# Designing a minibinder against a RimJ/RimL family N-acetyltransferase

Our target was a RimJ/RimL family protein N-acetyltransferase from Sphingosinicella.

Target sequence: MIVTERLKLRPWRESDRLPFRMLCADKRVMEHLGGARRAADADAAMERMIQSQKTHGHCFWAVERKADFSFIGFCGLIVCEKAGTPVAGDIEIGWRFRPDCWGQGFAKEAAYASFDWGFANLECDRIIALTTSENTRSWGLMDRLRMRRKPELDFYESSQVTGGKETRIIAYARAREWD

Starting minibinder: MRRLTPAERNAREAMKGAAEVFTEADLEENLELLERAIEEERRRSDERGEAQERRLELDLRFLREALEER

The predicted pose of the binder on its target:
Amino acid sequence: MIVTERLKLRPWRESDRLPFRMLCADKRVMEHLGGARRAADADAAMERMIQSQKTHGHCFWAVERKADFSFIGFCGLIVCEKAGTPVAGDIEIGWRFRPDCWGQGFAKEAAYASFDWGFANLECDRIIALTTSENTRSWGLMDRLRMRRKPELDFYESSQVTGGKETRIIAYARAREWD
Amino acid sequence: MRRLTPAERNAREAMKGAAEVFTEADLEENLELLERAIEEERRRSDERGEAQERRLELDLRFLREALEER
Repeated sequence: MIVTERLKLRPWRESDRLPFRMLCADKRVMEHLGGARRAADADAAMERMIQSQKTHGHCFWAVERKADFSFIGFCGLIVCEKAGTPVAGDIEIGWRFRPDCWGQGFAKEAAYASFDWGFANLECDRIIALTTSENTRSWGLMDRLRMRRKPELDFYESSQVTGGKETRIIAYARAREWD
Repeated sequence: MRRLTPAERNAREAMKGAAEVFTEADLEENLELLERAIEEERRRSDERGEAQERRLELDLRFLREALEER
């Protein structure tokens, strides 16, 4: 569990299932991720988070707001399993927050805590983030997190996230800081 | 009828959107999940349980409203 000023990044609970289904069904949230997801797809993603936590000791964690105990989204770290790409095996940071929580610095707060945890607990030289050029909100945050654009790590993908269309996935990375 | 908070308005919008995406079976399961969660939070006698129960009851109301509009 990671605790910040306003947030807890924690393992998933069964009580997160319904709010996570709602998050993934929200067209505003899923606009650049291939569109709204049905309940079964959200459930499968939640089970993958639970399994990642068991296997690796980390996942895209459930984010709980301290002030009211509410689930507001997820943020954390996974092992990227995009086989055959330049980023296969990298540690990947990801986040997704409900719309009423946007513009309040929650994603930045959670992401910095995830970076700190990852570099303190994992043996990785970098942490990557993936998005598309159309998702300006996503890569705008990557810039504010001091991540650097890495065009050499880009690849093409046709998946549910891309709406079934072959799409260029763009990569950002943040290197481990050394003194 | 009191004014909804931003979070409550988001929950209402999310529930309306979900009713357009989820199958009938999904929505029935969501009702069951909400009812079980409410009962579970009622068994808690702390601030977390009270806050979560209130939120879940609003979610249940919003889900029923969205179902009636189908």

Every structure and binding effect here was predicted by computation, and none was measured.

## Trial 1

We began with three binder mutations: phenylalanine 22 to tryptophan, leucine 33 to methionine and alanine 37 to phenylalanine. Phe22, in a loop, lay against target Arg21, Met22, Ala25, Arg38 and Ala39. On helix 2, Leu33 grazed target Arg17 and Arg21, and Ala37 made no lasting contact.

The calculation favored the combination, which became the baseline. Trp22 reached target Leu18 while keeping Arg21, Met22 and Ala39. Met33 settled against target Arg17 and Leu18, and Phe37 against Glu14 and Ser15. Together they probably buried more of that target helix.

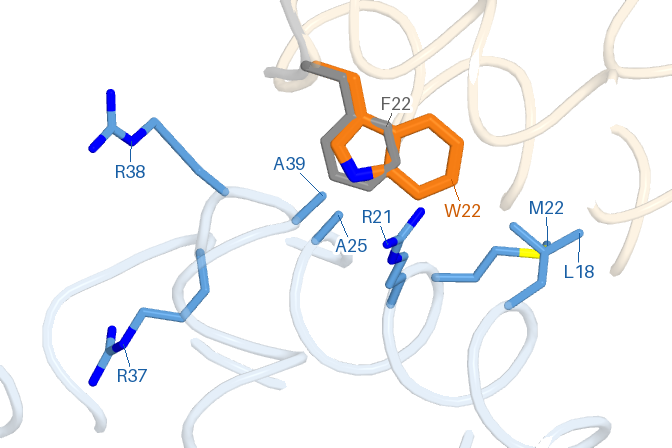
Binder phenylalanine 22 to tryptophan near target Leu18, Arg21, Met22 and Ala39, with the old side chain gray, the new one orange and target residues blue. These views use one predicted model apiece and draw its polar contacts as dashes; only those that persist from model to model count as bonds in the text.

## Trial 2

Next came tryptophan 22 to valine and arginine 48 to valine. Trp22 covered the patch around target Met22. Arg48, on helix 3, formed a salt bridge with target Glu64 and rested on Phe69, close to the positive Arg10 and Arg13.

This pair was strongly disfavored, and no reliable binding arrangement emerged. Valine was presumably too short to replace the ring, the charged reach, or both.

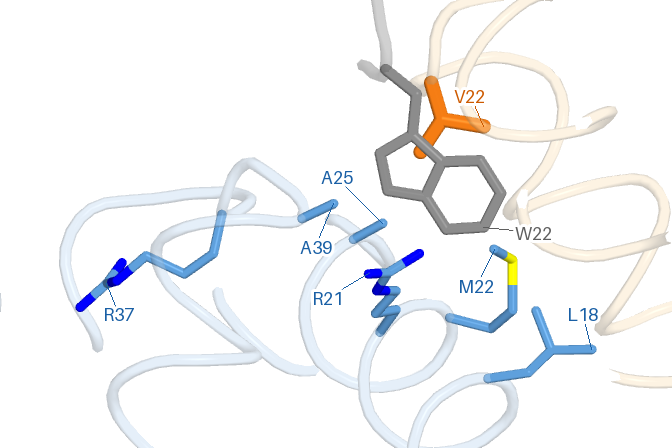
Binder tryptophan 22 to valine, with target Leu18, Arg21, Met22 and Ala39.

## Trial 3

Here we had glutamate 29 to glutamine, leucine 34 to histidine and glutamate 47 to aspartate. Glu29 formed a salt bridge with target Arg21, Leu34 touched target Leu18, and Glu47 leaned on target Phe69.

The calculation disfavored them. His34 and Asp47 kept those partners, but Gln29 only brushed target Arg21, and Trp22 shifted off target Leu18. Losing the charge pair may have hurt, as may placing polar histidine against leucine.

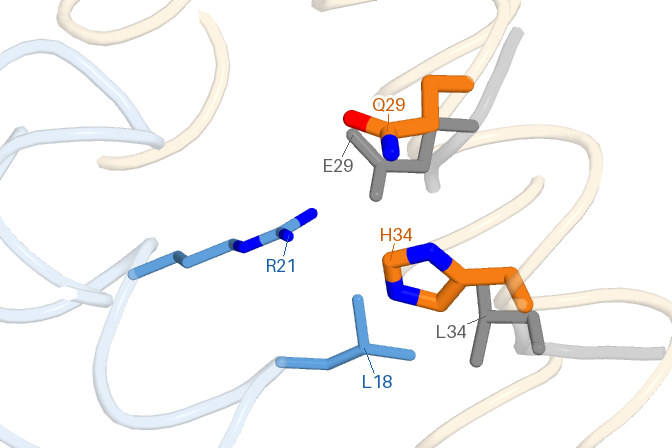
Binder leucine 34 to histidine and glutamate 29 to glutamine, with target Leu18 and Arg21.

## Trial 4

This trial combined aspartate 26 to tyrosine, arginine 48 to glutamine and glutamine 52 to proline. Asp26 sat against target Ala39, Arg48 paired with target Glu64, and Gln52 skimmed target Phe69.

The result was heavily disfavored, and the binder docked differently. Tyr26 now met target Ser70 and hydrogen-bonded to the Phe71 backbone, while Gln48 and Pro52 held nothing consistently. Proline, which lacks a backbone hydrogen-bond donor, may have disrupted helix 3.

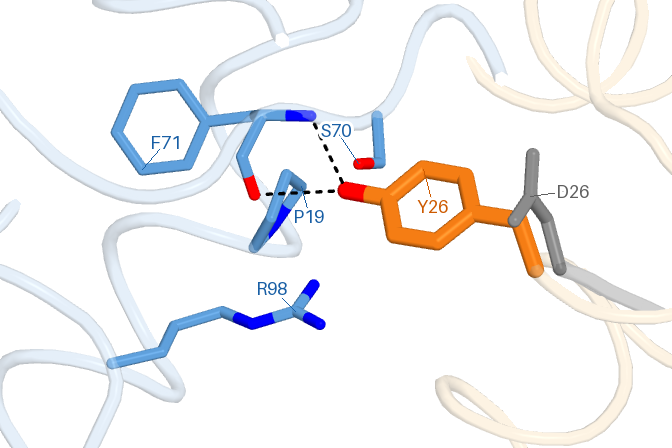
Binder aspartate 26 to tyrosine near target Ser70 and Phe71, with the old binder overlaid on the new pose.

## Trial 5

Then came alanine 7 to serine and arginine 48 to phenylalanine. Ala7, on helix 1, just reached target Asp100, while Arg48 engaged target Glu64 and Phe69.

These were disfavored by the calculation. Phe48 packed against target Arg13 and Phe69, Ser7 had no stable partner, and binder Asn10 lost its hydrogen bond to target Asp100. Aromatic packing apparently did not repay the lost polar interactions.

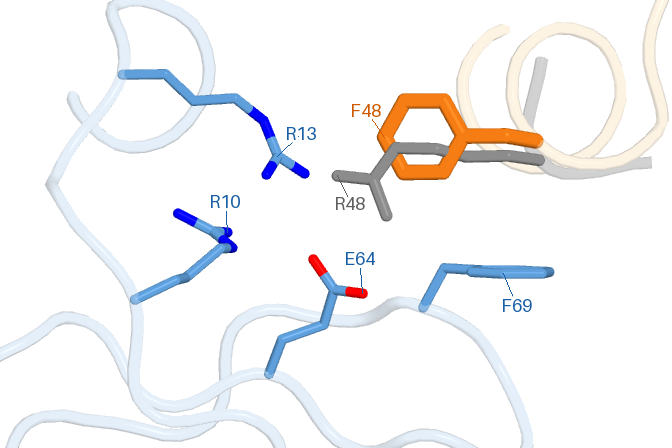
Binder arginine 48 to phenylalanine, with target Arg10, Arg13, Glu64 and Phe69.

## Trial 6

The mutations were alanine 18 to phenylalanine and glutamine 52 to methionine. Ala18, on helix 1, lightly touched target Ala25, as Gln52 did target Phe69.

The calculation disfavored this by a wide margin. Met52 stayed peripheral, but Phe18 pressed onto target Met22 and Ala25, and binder Trp22 lost target Leu18 and Met22. The two rings likely competed for one surface.

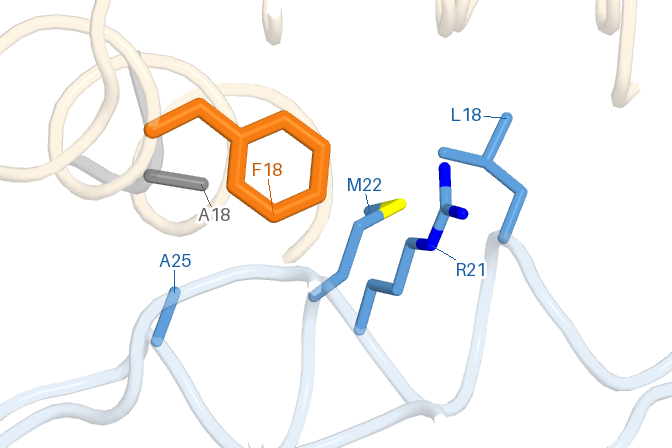
Binder alanine 18 to phenylalanine, with target Leu18, Arg21, Met22 and Ala25.

## Trial 7

We turned to glutamate 13 to arginine and leucine 67 to isoleucine, on helices 1 and 3. Neither original residue touched the target consistently.

The pair was favored and joined the baseline. The replacements also stayed clear of the target. Binder Ala18 gained target Met22, and binder Asn10 left target Asp100. These contacts offered no clear explanation.

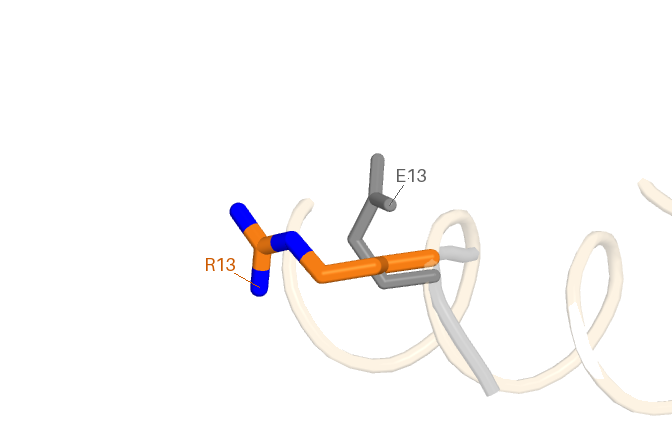
Binder glutamate 13 to arginine, with no target residue near enough to draw.

## Trial 8

Next were glutamate 29 to tryptophan, glutamate 47 to isoleucine and glutamine 52 to tyrosine. Glu29 paired with target Arg21, Glu47 rested on target Phe69, and Gln52 grazed target Asp68 and Phe69.

All together, they were sharply disfavored. Trp29 lay against target Arg17 and Arg21, Ile47 lost contact, and Tyr52 only skimmed target Ser15 and Phe69. Binder Arg48 also let go of target Glu64, so the added bulk seemed a poor exchange for salt bridges.

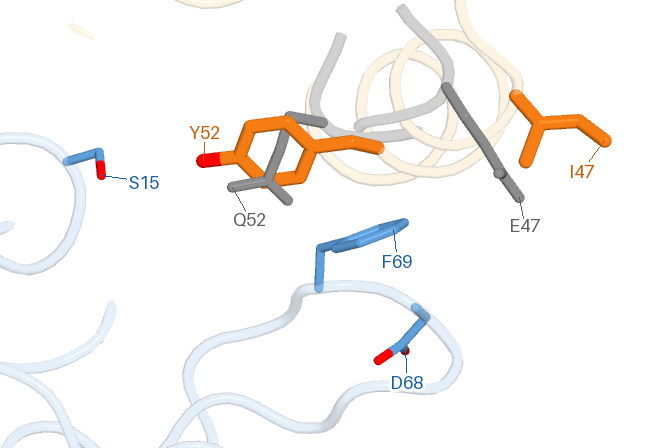
Binder glutamine 52 to tyrosine and glutamate 47 to isoleucine, with target Ser15, Asp68 and Phe69.

## Trial 9

This trial paired methionine 33 to glutamine with arginine 48 to glycine. Met33 covered target Arg17 and Leu18, and Arg48 engaged target Glu64 and Phe69.

The calculation strongly disfavored the pair. Gln33 merely brushed target Arg17 and Arg21, and Gly48 hardly reached target Phe69. Both patches probably suffered, and flexible glycine may have loosened the helix.

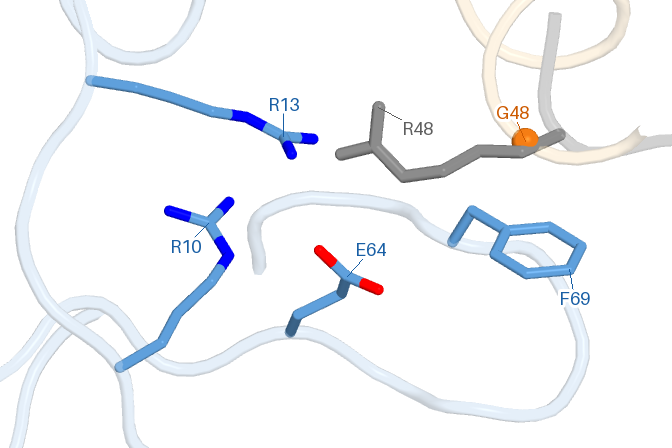
Binder arginine 48 to glycine, with target Arg10, Arg13, Glu64 and Phe69.

## Trial 10

Now we had asparagine 30 to alanine and phenylalanine 37 to alanine. Asn30 touched target Leu18 and hydrogen-bonded to target Arg21, while Phe37 covered target Glu14 and Ser15.

The calculation was essentially indifferent, and the baseline stayed. Ala30 scarcely touched target Leu18 and Ala37 lost contact, while binder Asn10 regained hydrogen bonds to target Arg28 and Asp100. Either the trimmed side chains contributed little or those bonds compensated.

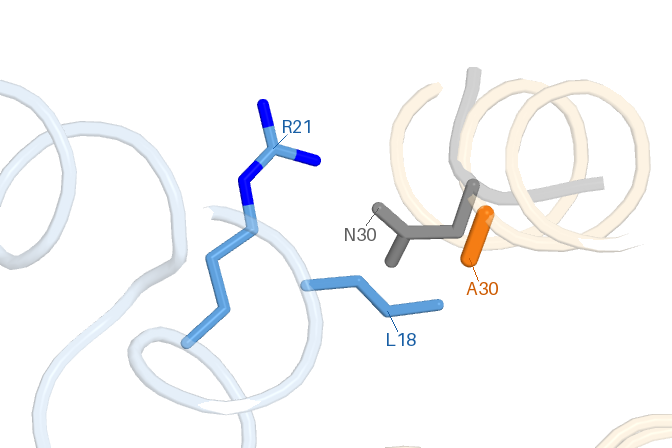
Binder asparagine 30 to alanine, with target Leu18 and Arg21.

## Trial 11

Consider glutamate 29 to arginine with arginine 55 to lysine. Glu29 paired with target Arg21. Arg55, on helix 3, bound both the side chain and backbone of target Asp68 and rested on Ser70.

This was disfavored. Arg29 found no steady partner, and Lys55 only grazed target Ser70. Reversing the charge opposite target Arg21 plausibly contributed, though salt bridges vanished at both positions.

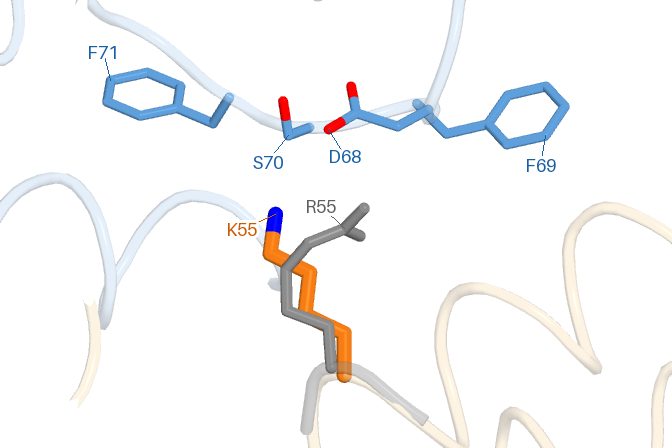
Binder arginine 55 to lysine, with target Asp68, Phe69, Ser70 and Phe71.

## Trial 12

Here the mutations were alanine 11 to tyrosine, glutamate 29 to threonine and glutamate 47 to tryptophan. The original residues respectively brushed target Met22, paired with target Arg21 and leaned on target Phe69.

The set was heavily disfavored, and the complex could not be modelled with confidence. Crowding by the new rings and loss of the salt bridge were both possible causes.

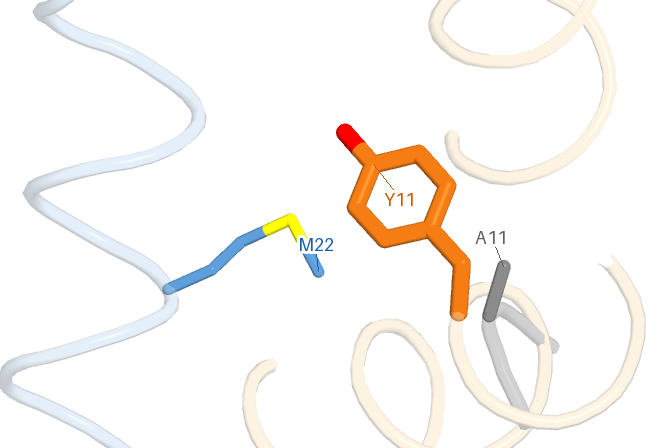
Binder alanine 11 to tyrosine, beside target Met22.

## Trial 13

On helix 1 came alanine 11 to glutamate and valine 21 to alanine. Ala11 just reached target Met22, and Val21 sat against target Ala25.

The calculation disfavored the change. Glu11 skimmed target Met22 and Arg98, and Ala21 still met target Ala25. The contacts explained little, though a charge beside methionine or thinner nonpolar packing could have been costly.

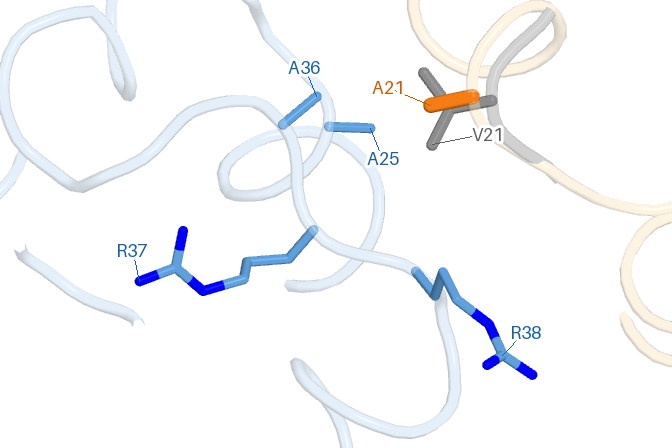
Binder valine 21 to alanine, with target Ala25, Ala36, Arg37 and Arg38.

## Trial 14

We next had glutamate 29 to tryptophan, methionine 33 to glutamate and arginine 55 to tyrosine. Glu29 and Arg55 formed salt bridges with target Arg21 and Asp68, and Met33 covered target Arg17 and Leu18.

These were markedly disfavored. Trp29 again packed against target Arg17 and Arg21, and Glu33 lost contact. Tyr55 kept target Ser70 and the Asp68 backbone bond. Forfeiting the charge pairs and the nonpolar cover on target Leu18 likely outweighed the new ring packing.

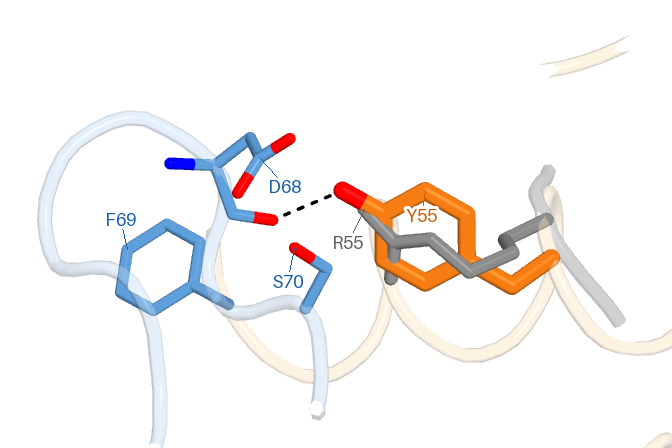
Binder arginine 55 to tyrosine, with target Asp68, Phe69 and Ser70.

## Trial 15

This trial brought methionine 33 to arginine, arginine 48 to aspartate and arginine 55 to aspartate. Met33 lay on target Arg17 and Leu18, while the arginines paired with target Glu64 and Asp68.

The calculation disfavored them severely, and the binder moved to another pose. Arg33 landed by target Met22 and the like-charged Arg98, Asp48 was unengaged, and Asp55 paired with target Arg38. The acidic target patch may have repelled the new aspartates.

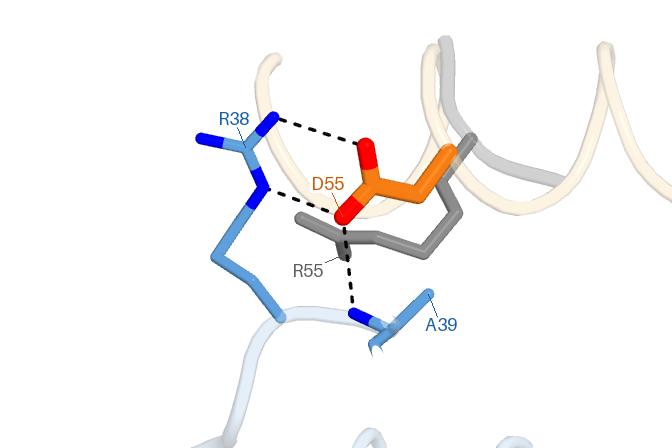
Binder arginine 55 to aspartate near target Arg38 and Ala39, with the old binder overlaid on the new pose.

## Trial 16

Then came alanine 14 to valine, glutamate 32 to arginine and alanine 51 to isoleucine, one on each helix. Ala14 grazed target Met22, Glu32 had no regular target partner, and Ala51 rested on target Phe69.

The calculation favored this set, making it the baseline. Ile51 packed against target Asp68 and Phe69, Val14 brushed target Met22, Asp26 and Arg28, and Arg32 remained free. Fuller nonpolar packing may have helped, even though binder Arg55 lost its target contacts.

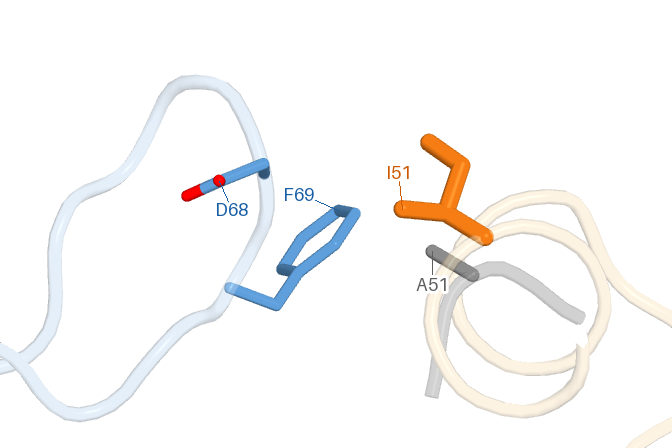
Binder alanine 51 to isoleucine, with target Asp68 and Phe69.

## Trial 17

The next pair was tryptophan 22 to glutamate and phenylalanine 37 to leucine. Trp22 spanned target Leu18, Arg21, Met22 and Ala39, and Phe37 covered target Glu14 and Ser15.

It was strongly disfavored. Glu22 touched target Arg38 and hydrogen-bonded to the Ala39 backbone, abandoning Leu18, Arg21 and Met22. Leu37 kept only target Ser15. Since removing Phe37 had been tolerated in trial 10, losing the tryptophan was the likelier cause.

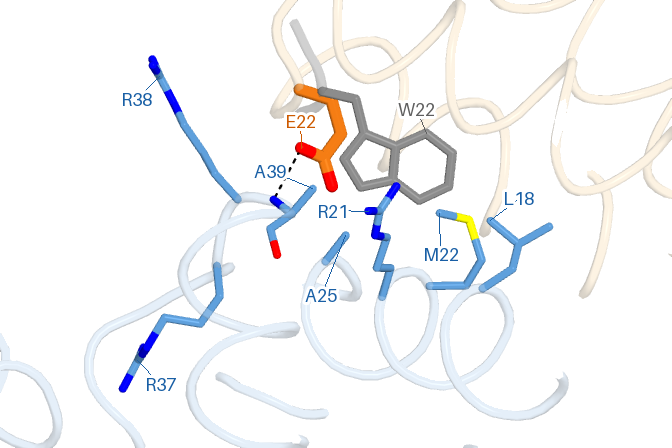
Binder tryptophan 22 to glutamate, with target Leu18, Arg21, Met22, Arg38 and Ala39.

## Trial 18

Here we had phenylalanine 37 to lysine, glutamine 52 to threonine and glutamate 69 to arginine. Phe37 lay on target Glu14 and Ser15, Gln52 skimmed target Asp68 and Phe69, and Glu69 made no lasting target contact.

The calculation showed no real preference, so the baseline stood. Lys37 touched target Ser15, Thr52 grazed target Phe69, and Arg69 stayed free. Binder Arg55 recovered target Ser70 and the Asp68 backbone. Position 37 again appeared tolerant.

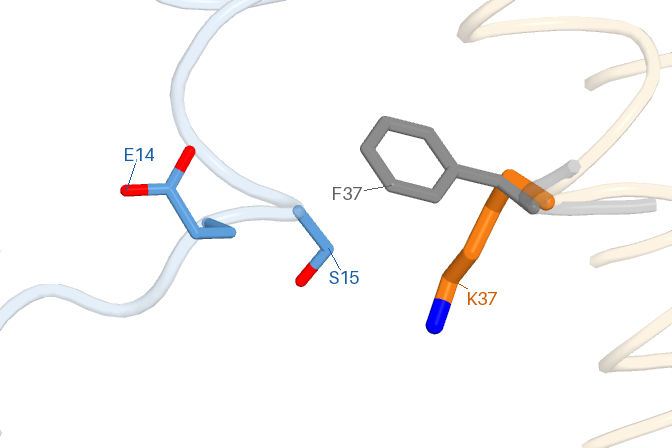
Binder phenylalanine 37 to lysine, with target Glu14 and Ser15.

## The resulting design

The best design came from trial 16 and carried the mutations of trials 1, 7 and 16. The calculation favored it greatly over the start and modelled its interface confidently.

Final sequence: MRRLTPAERNARRVMKGAAEVWTEADLEENLRMLERFIEEERRRSDERGEIQERRLELDLRFLREAIEER

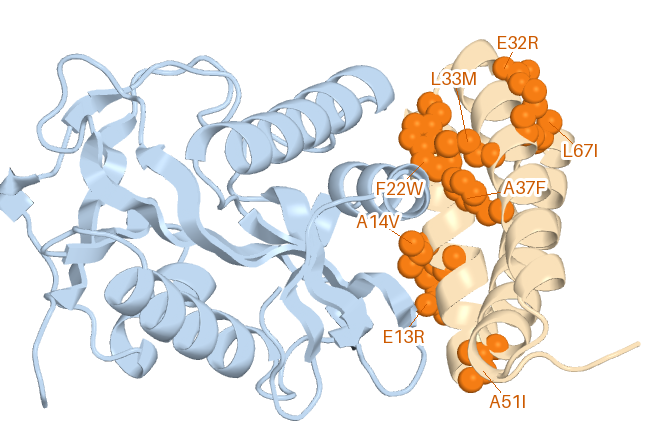
The final complex, with the target pale blue, the binder pale orange and side chains that differ from the start as orange spheres.

## What this target wants

Mutations always came in groups, so each position's role was inferred. The predictions favored nonpolar cover over target Leu18 and Met22, centered on a large aromatic side chain at binder position 22. Binder Met33 and Leu34 added cover on target Leu18, as Met15 and a small Ala18 did on target Met22, with binder Val21 against target Ala25.

They also favored an acid at binder position 29, facing target Arg21, and arginine at 48, reaching target Glu64 across Phe69. Every design that replaced either was disfavored. Binder Ile51 supplied nonpolar packing on that same target ring. Positions 30 and 37 seemed more forgiving, and the Arg55 contacts appeared dispensable.

The predictions argued against shrinking or charging binder position 22, putting polar residues at 33, crowding the tryptophan from position 18, and trading the salt bridges at 29 and 48 for aromatic bulk.